Design review of a minibinder against SecA

The starting design was a 94-residue minibinder with three helices, a short strand and a long loop, modelled against a segment of the protein translocase subunit SecA.

Target sequence: MKNFQKKTTAFQTRLEKGVSLDELIPEAFALVREASLRVIGERHYDVQLQGGLALHHGNIAEMATGEGKTLSSTCPVYLNALTGKGVHIITPNDYLAKRDSKWMGAIFEFLGLSVGLIQHGIYDEERRAAYEADITYGTNNEFGFDYLRDNMKFP

Starting binder sequence: DPPLTKKEEKLLDKIVKELKKIRKKLKKAKSKKERDKVYKELRKVYDYLVENFRKPGAGDPNKITIAPNENPGKPPLPLGPSVLRYIFKKLHAD

This is the structural model for those sequences.
């Protein structure tokens, strides 16, 4: 645990010094793969790492059921969360958002990152706290509601 | 995305009227209980908006998307840019 979190801190320091996210990919993905094995007993297959890389580069990887889309996402999610600016993870429905945030959240917390969940019925302060996490799970419907709410208030 | 039809604009005008009422109620709400009641009203209007204007392919069950906060306008929203632009243009017209 502490050794993995020290590696997270080291990655964050390298980013602050100007190293790009892309330069960290091999080391960051390897760390997530090892953390996943230790925390939930599942080691990413190579195809899951390839899927994760496609997600990172802005491509949407469509995977057959049972190929572990949830697990594939952990690598690029971890990588992008290292910036400290936050990452939103959009899942197809509220059930998957809740399941994946808890299931993958164990891996991210082991690595030293916080996880939040946006759901229907969460109160104002709790909802804001979820957005302040390093990684925030939710559906497009819930993020869209918040987008409308936030943008209708202005001038 | 495609331009809005006149029928769609007419429906969106009705929705904008409701959103303007909700915005006034939010400005006047002074307690969490009052805000929560207004958020419930906003949810009903939002659900109606999504029901009528959901863009094709939104909510694909095989899709997970990663959206860093610093990447502006990139969470995949259930509504297209033409709908959102029309609504906000009308809401902010003053």

The binder's helices sat against the target helix running from N140 to K153. Binder L19, I22, L42, F88 and L91 gathered around target L148 and M152, while binder Y46 lay along target N141, G144, F145 and L148. Binder R35 and R43 formed salt bridges with target D124 and E142. The binder's strand paired with the target strand at H88 and I90, and the loop after it passed target K85, I90, F143 and Y147. All structures and outcomes described here were computed, not measured.

Trial 1. P to I at position 72 tied with the starting design in predicted binding. Neither the proline nor the isoleucine at this loop position kept a steady hold on the target. The larger hydrophobic side chain apparently found no partner in this pose, and the proline stayed.

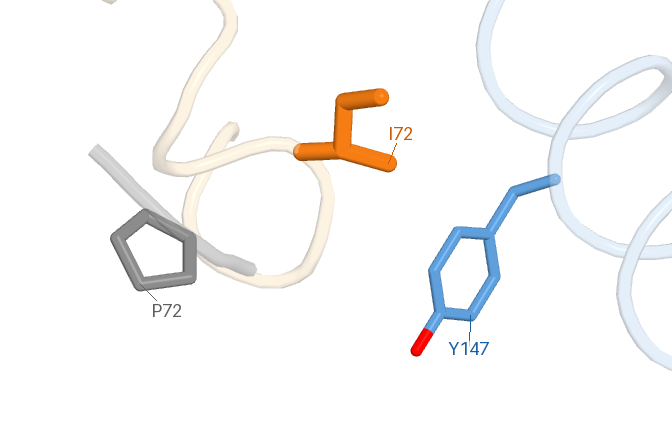
P to I at position 72 near target Y147, with the old binder laid onto the new pose, the old side chain in gray, the new in orange and target residues in blue. Throughout, dashed lines are the polar contacts of just the one model drawn; only those that persist from model to model count as bonds in the text.

Trial 2. The variant with E to Y at position 70 was predicted to perform on par with the best design so far. The loop glutamate had formed a salt bridge with target K85. Tyrosine gave up the charge pairing but still lay against that lysine and added a hydrogen bond to target N80. One polar interaction may have paid for the other, and the replacement was not kept.

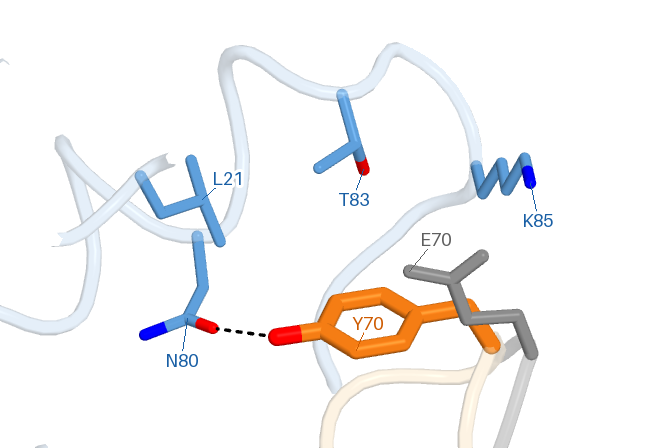
E to Y at position 70, with target L21, N80, T83 and K85.

Trial 3. H to F at position 92 left predicted binding where it was. The histidine, on the third helix, had touched target F154 and hydrogen-bonded to the target backbone at N151 and F154. Phenylalanine could not make those bonds but spread across target M152, K153, F154 and P155, while binder Y46 lost contact with target L148. Broader nonpolar contact seemed to balance the losses, and the histidine remained.

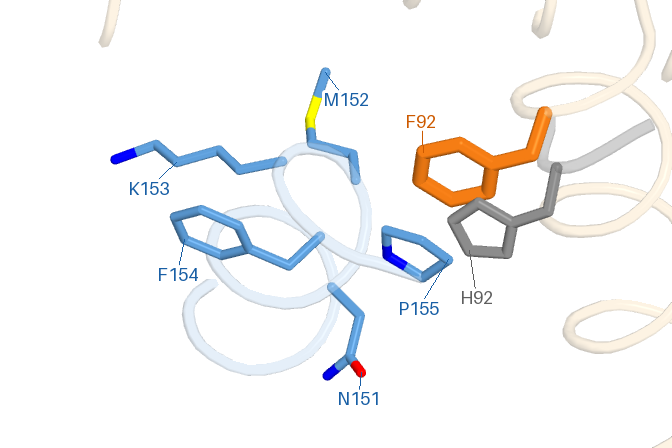
H to F at position 92, with target N151 through P155.

Trial 4. Computationally, the binder carrying L to I at position 42 bound comparably to the best design so far. On the second helix, isoleucine kept the leucine's contacts with target F145 and M152 but not with R149. Binder L26 gained a contact with target K153, and binder L19 lost one with target L148. The hydrophobic patch appeared to accept either shape, and the leucine stayed.

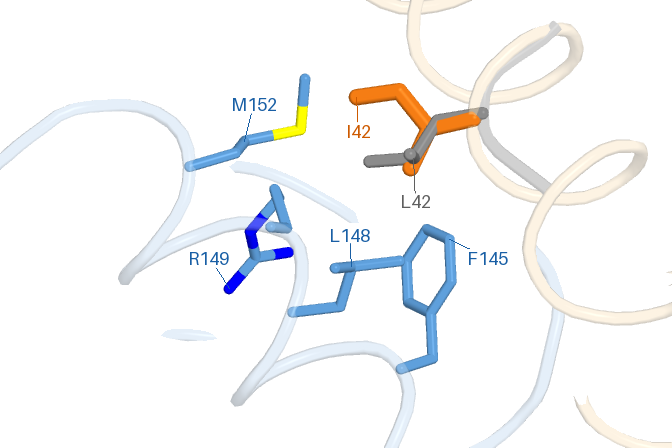
L to I at position 42, with target F145, L148, R149 and M152.

Trial 5. N to T at position 69 was expected to leave binding unchanged. Just past the binder's strand, the asparagine had hydrogen-bonded to target H88 and to the target backbone at K85 and G86. Threonine merely rested against G86. The contacts did not explain why losing those bonds cost so little, and the replacement was not adopted.

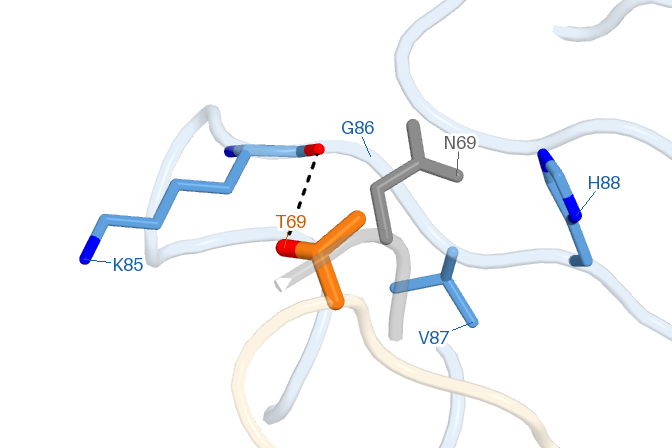
N to T at position 69, with target K85, G86, V87 and H88.

Trial 6. Y to L at position 39 and R to L at position 43 together gave a binder predicted to be looser than the best design so far. Both sat on the second helix. L39 kept the tyrosine's contact with target R149 and added Y123, which binder D36 now touched too. L43 stayed against target F145 and reached H120, but lost the arginine's salt bridge with E142, along with its like-charge approach to R127. Leucines may have suited this partly charged surface poorly, although neither replacement was tested alone. Both were dropped.

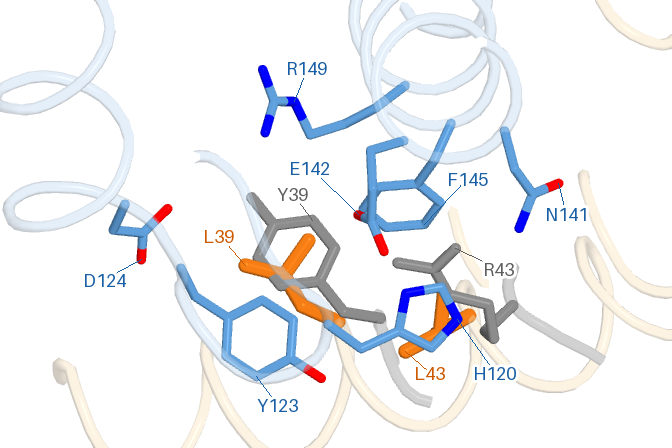
Y to L at position 39 and R to L at position 43, with target residues including H120, Y123, E142, F145 and R149.

Trial 7. With Y to R at position 46, the predicted advantage went to the best design so far. The tyrosine, on the second helix, had covered target N141, G144, F145 and L148 and hydrogen-bonded to the backbone of N141 and F145. Arginine kept the N141 bond and still touched N141 and F145, but no longer covered G144 or L148. New contacts from binder Y39, L42 and R43 did not make up the difference. A flexible, charged side chain was probably a poor substitute for a ring on the flat surface beside a glycine, and the tyrosine stayed.

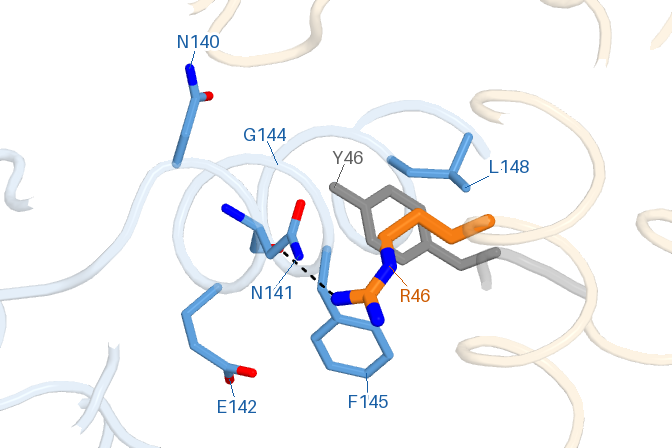
Y to R at position 46, with target residues including N141, G144, F145 and L148.

Trial 8. The variant with E to K at position 51 and P to M at position 75 was predicted to outperform the best design so far. Position 51, on the second helix, had no lasting target contact with either residue. In the loop, P75 had touched only target I90, whereas methionine reached H88, I90 and F143, and binder P76 gained a hydrogen bond from its backbone to target N140. The longer hydrophobic side chain plausibly filled the space between the target's strand and helix, but the charge reversal at 51 could not be ruled out as a contributor. Both replacements were carried forward.

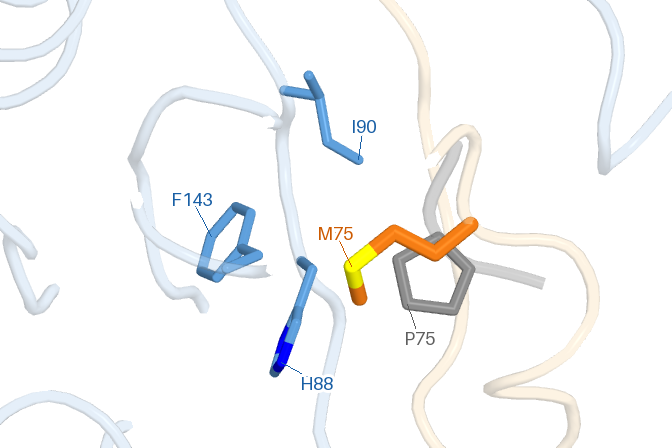
P to M at position 75, with target H88, I90 and F143.

Trial 9. K to N at position 27 did not shift predicted binding. Neither side chain at this first-helix position engaged the target consistently, so removing the charge presumably mattered little to the interface. The lysine was retained.

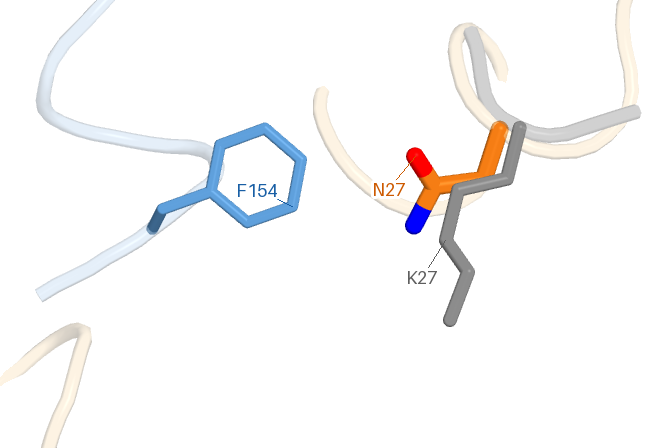
K to N at position 27, with target F154.

Trial 10. In the model, the binder carrying L to P at position 49 bound unfavorably compared with the best design so far. The leucine had only grazed target L148, and proline made no steady contact. So small a loss seemed unlikely to be the whole cause. Proline lacks the backbone amide hydrogen that a helix needs, and it may have disturbed the second helix one turn from binder Y46. The replacement was dropped.

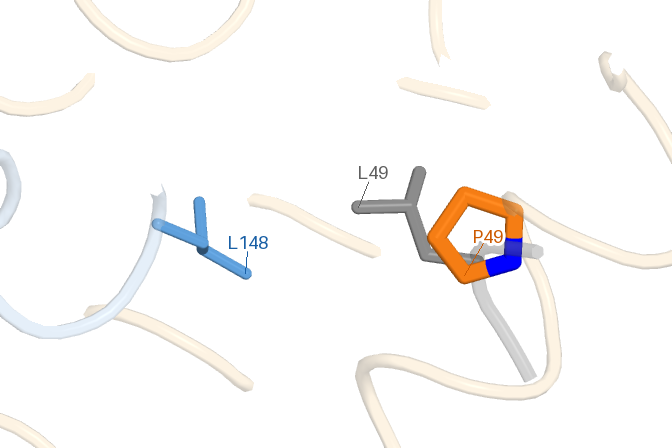
L to P at position 49, with target L148.

Trial 11. A to V at position 67 was expected to strengthen binding. This strand residue kept its backbone pairing with target H88, and valine added side-chain contact with target I90, although binder L77 lost touch with target F143. Beta-branched residues favor strands, so valine may have steadied the pairing as well as covering more hydrophobic surface. It joined K51 and M75 in the best design so far.

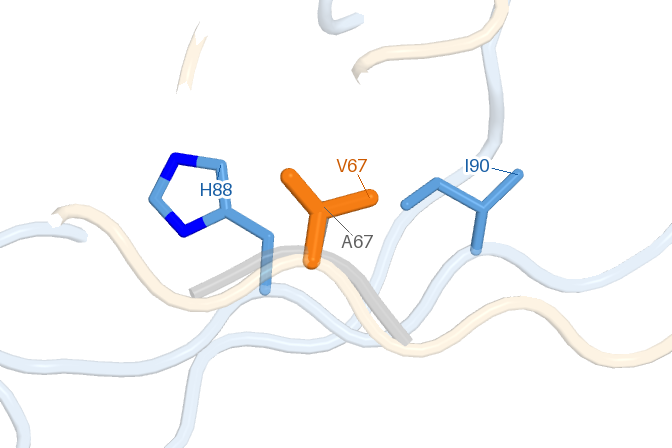
A to V at position 67, with target H88 and I90.

Trial 12. Y to F at position 46 gave a binder likely on par with the best design so far, by prediction. Phenylalanine lost the hydrogen bonds to the target backbone but still covered N141, G144, F145 and L148, and binder P78 gained contact with target G144. Set beside the arginine result, this suggested that the ring mattered more than the hydroxyl. The tyrosine was retained.

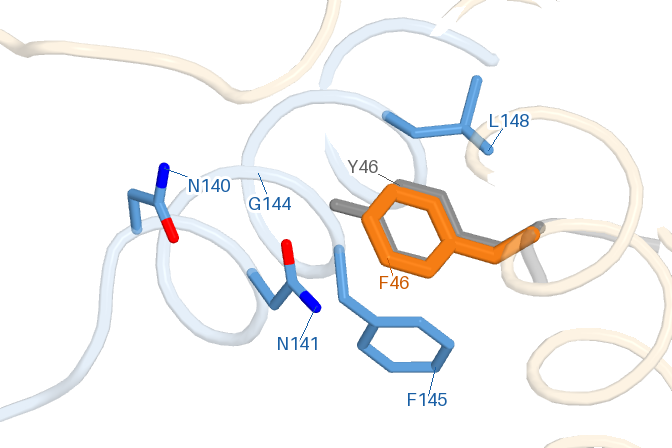
Y to F at position 46, with target residues including N141, G144, F145 and L148.

Trial 13. G to N at position 59 with I to V at position 66 drew level with the best design so far in predicted binding. Loop position 59 only brushed target N140 either way, though the backbone of binder A58 gained a hydrogen bond to it. On the strand, the shorter valine kept target V77 and I89 but no longer reached L55 or P76. The two replacements may each have been neutral or may have offset each other, and neither was kept.

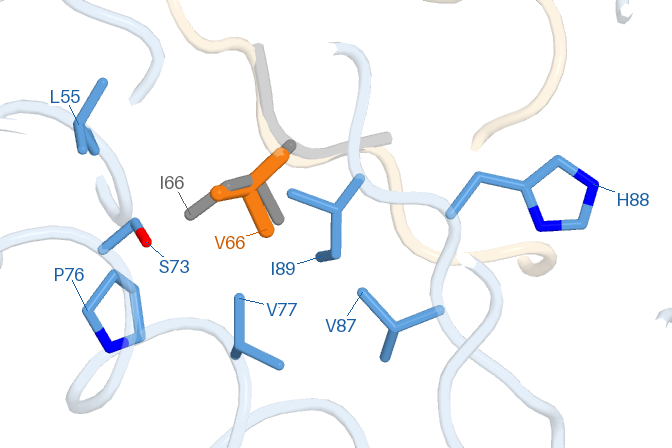
I to V at position 66, with target residues including L55, P76, V77 and I89.

Trial 14. P to I at position 72, now tried alongside K51, V67 and M75, was predicted to perform better than the best design so far. Where the proline had no steady partner, isoleucine settled against target H88. The strand pairing also lengthened, with backbone bonds from binder N62 to target T65 and from binder I64 to target M63, and binder T65 touched target E62. Binder N62 lost a hydrogen bond to target K69, and binder V67 lost its contact with target I90. Since the same replacement had tied in trial 1, the intervening changes had probably positioned the loop so that isoleucine could reach the target. It was carried forward.

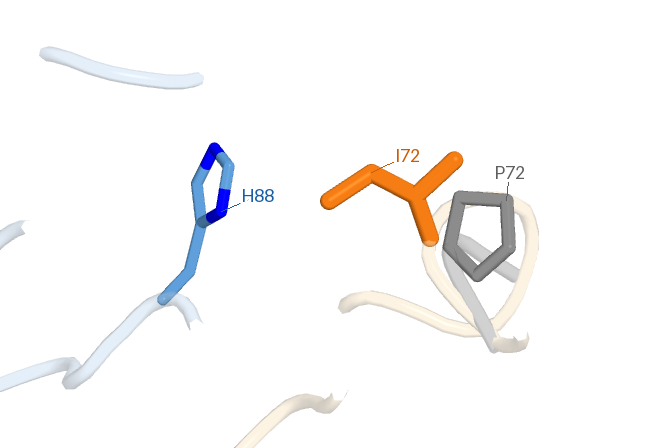
P to I at position 72, with target H88.

Trial 15. Y to F at position 46 with P to Y at position 68 left modelled binding about the same. F46 again kept the ring contacts without the hydrogen bonds. On the strand, P68 had touched only target N80, while tyrosine also reached H56, G58, P76 and V87 and hydrogen-bonded to the backbone of L55. Binder I64 and N69 gained contacts, but binder I66 lost target L55 and P76, and binder T65 lost target E62. The bulky ring may have partly displaced its neighbors, and the pair was not adopted.

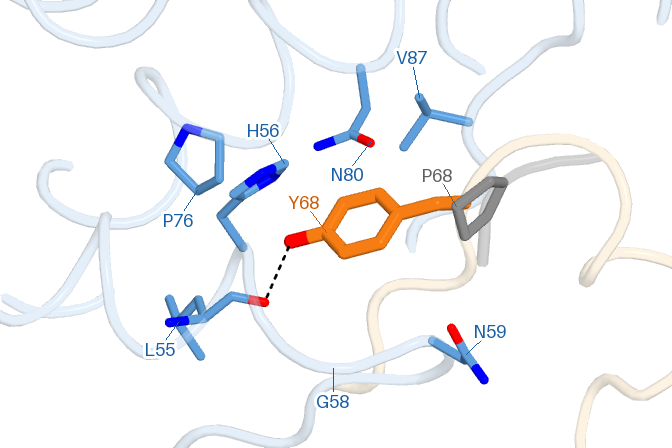
P to Y at position 68, with target residues including L55, H56, G58, P76, N80 and V87.

Trial 16. The binder carrying T to Y at position 65 was computed to bind comparably to the best design so far. The strand residue kept its backbone bond to target I90 and its contacts with E62 and I90. Tyrosine added target I60, while binder I66 lost target L55. The backbone pairing seemed to tolerate either side chain, and the threonine stayed.

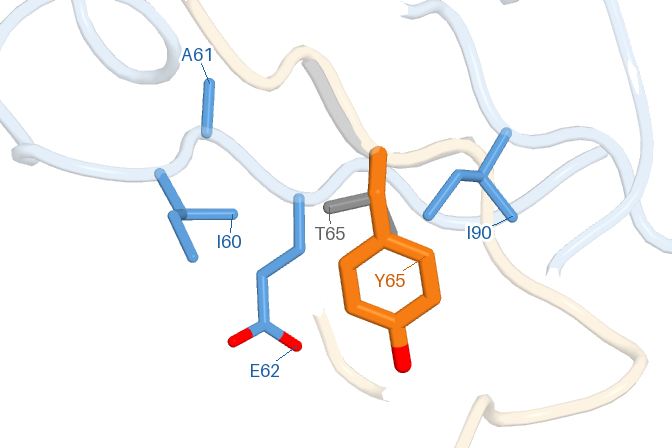
T to Y at position 65, with target I60, A61, E62 and I90.

The best design overall came from trial 14. It carried E to K at position 51, A to V at position 67, P to I at position 72 and P to M at position 75. It was predicted to bind far better than the starting design, with a confidently modelled interface.

Final binder sequence: DPPLTKKEEKLLDKIVKELKKIRKKLKKAKSKKERDKVYKELRKVYDYLVKNFRKPGAGDPNKITIVPNENIGKMPLPLGPSVLRYIFKKLHAD

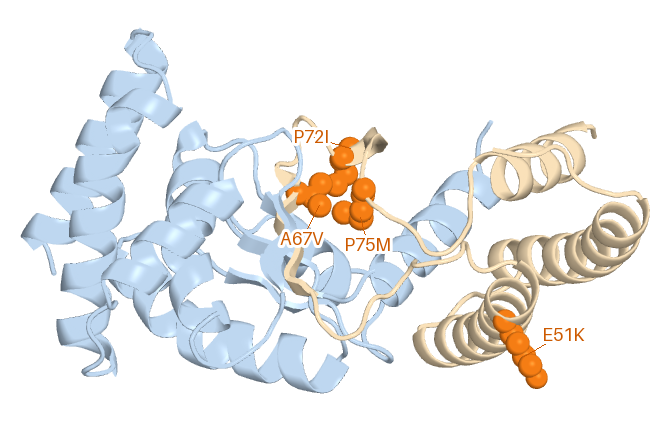
The whole final complex, with the target in pale blue, the binder in pale orange and the side chains that differ from the start as orange spheres.

Taken together, the predictions favored a binder that paired its strand with the target's strands at A61 to M63 and H88 to I90, with hydrophobic side chains along that stretch. They favored valine at binder position 67, methionine at 75 (tested only with K51) and, once those were present, isoleucine at 72 against target H88. Binder I66 anchored the strand against target V77 and I89. Larger aromatic residues at 65, 68 and 70 added contacts without a predicted gain.

On the helical side, the predictions favored an aromatic ring at binder position 46, either tyrosine or phenylalanine, over target G144, F145 and L148. Leucine or isoleucine served at 42, within a hydrophobic cluster around target L148 and M152 that also included binder L19, I22, F88 and L91. Binder Y39 and R43 were favored as a pair beside target D124, E142 and R149. The changes to avoid, on these predictions, were leucines at both 39 and 43, arginine at 46 and proline within the helix at 49.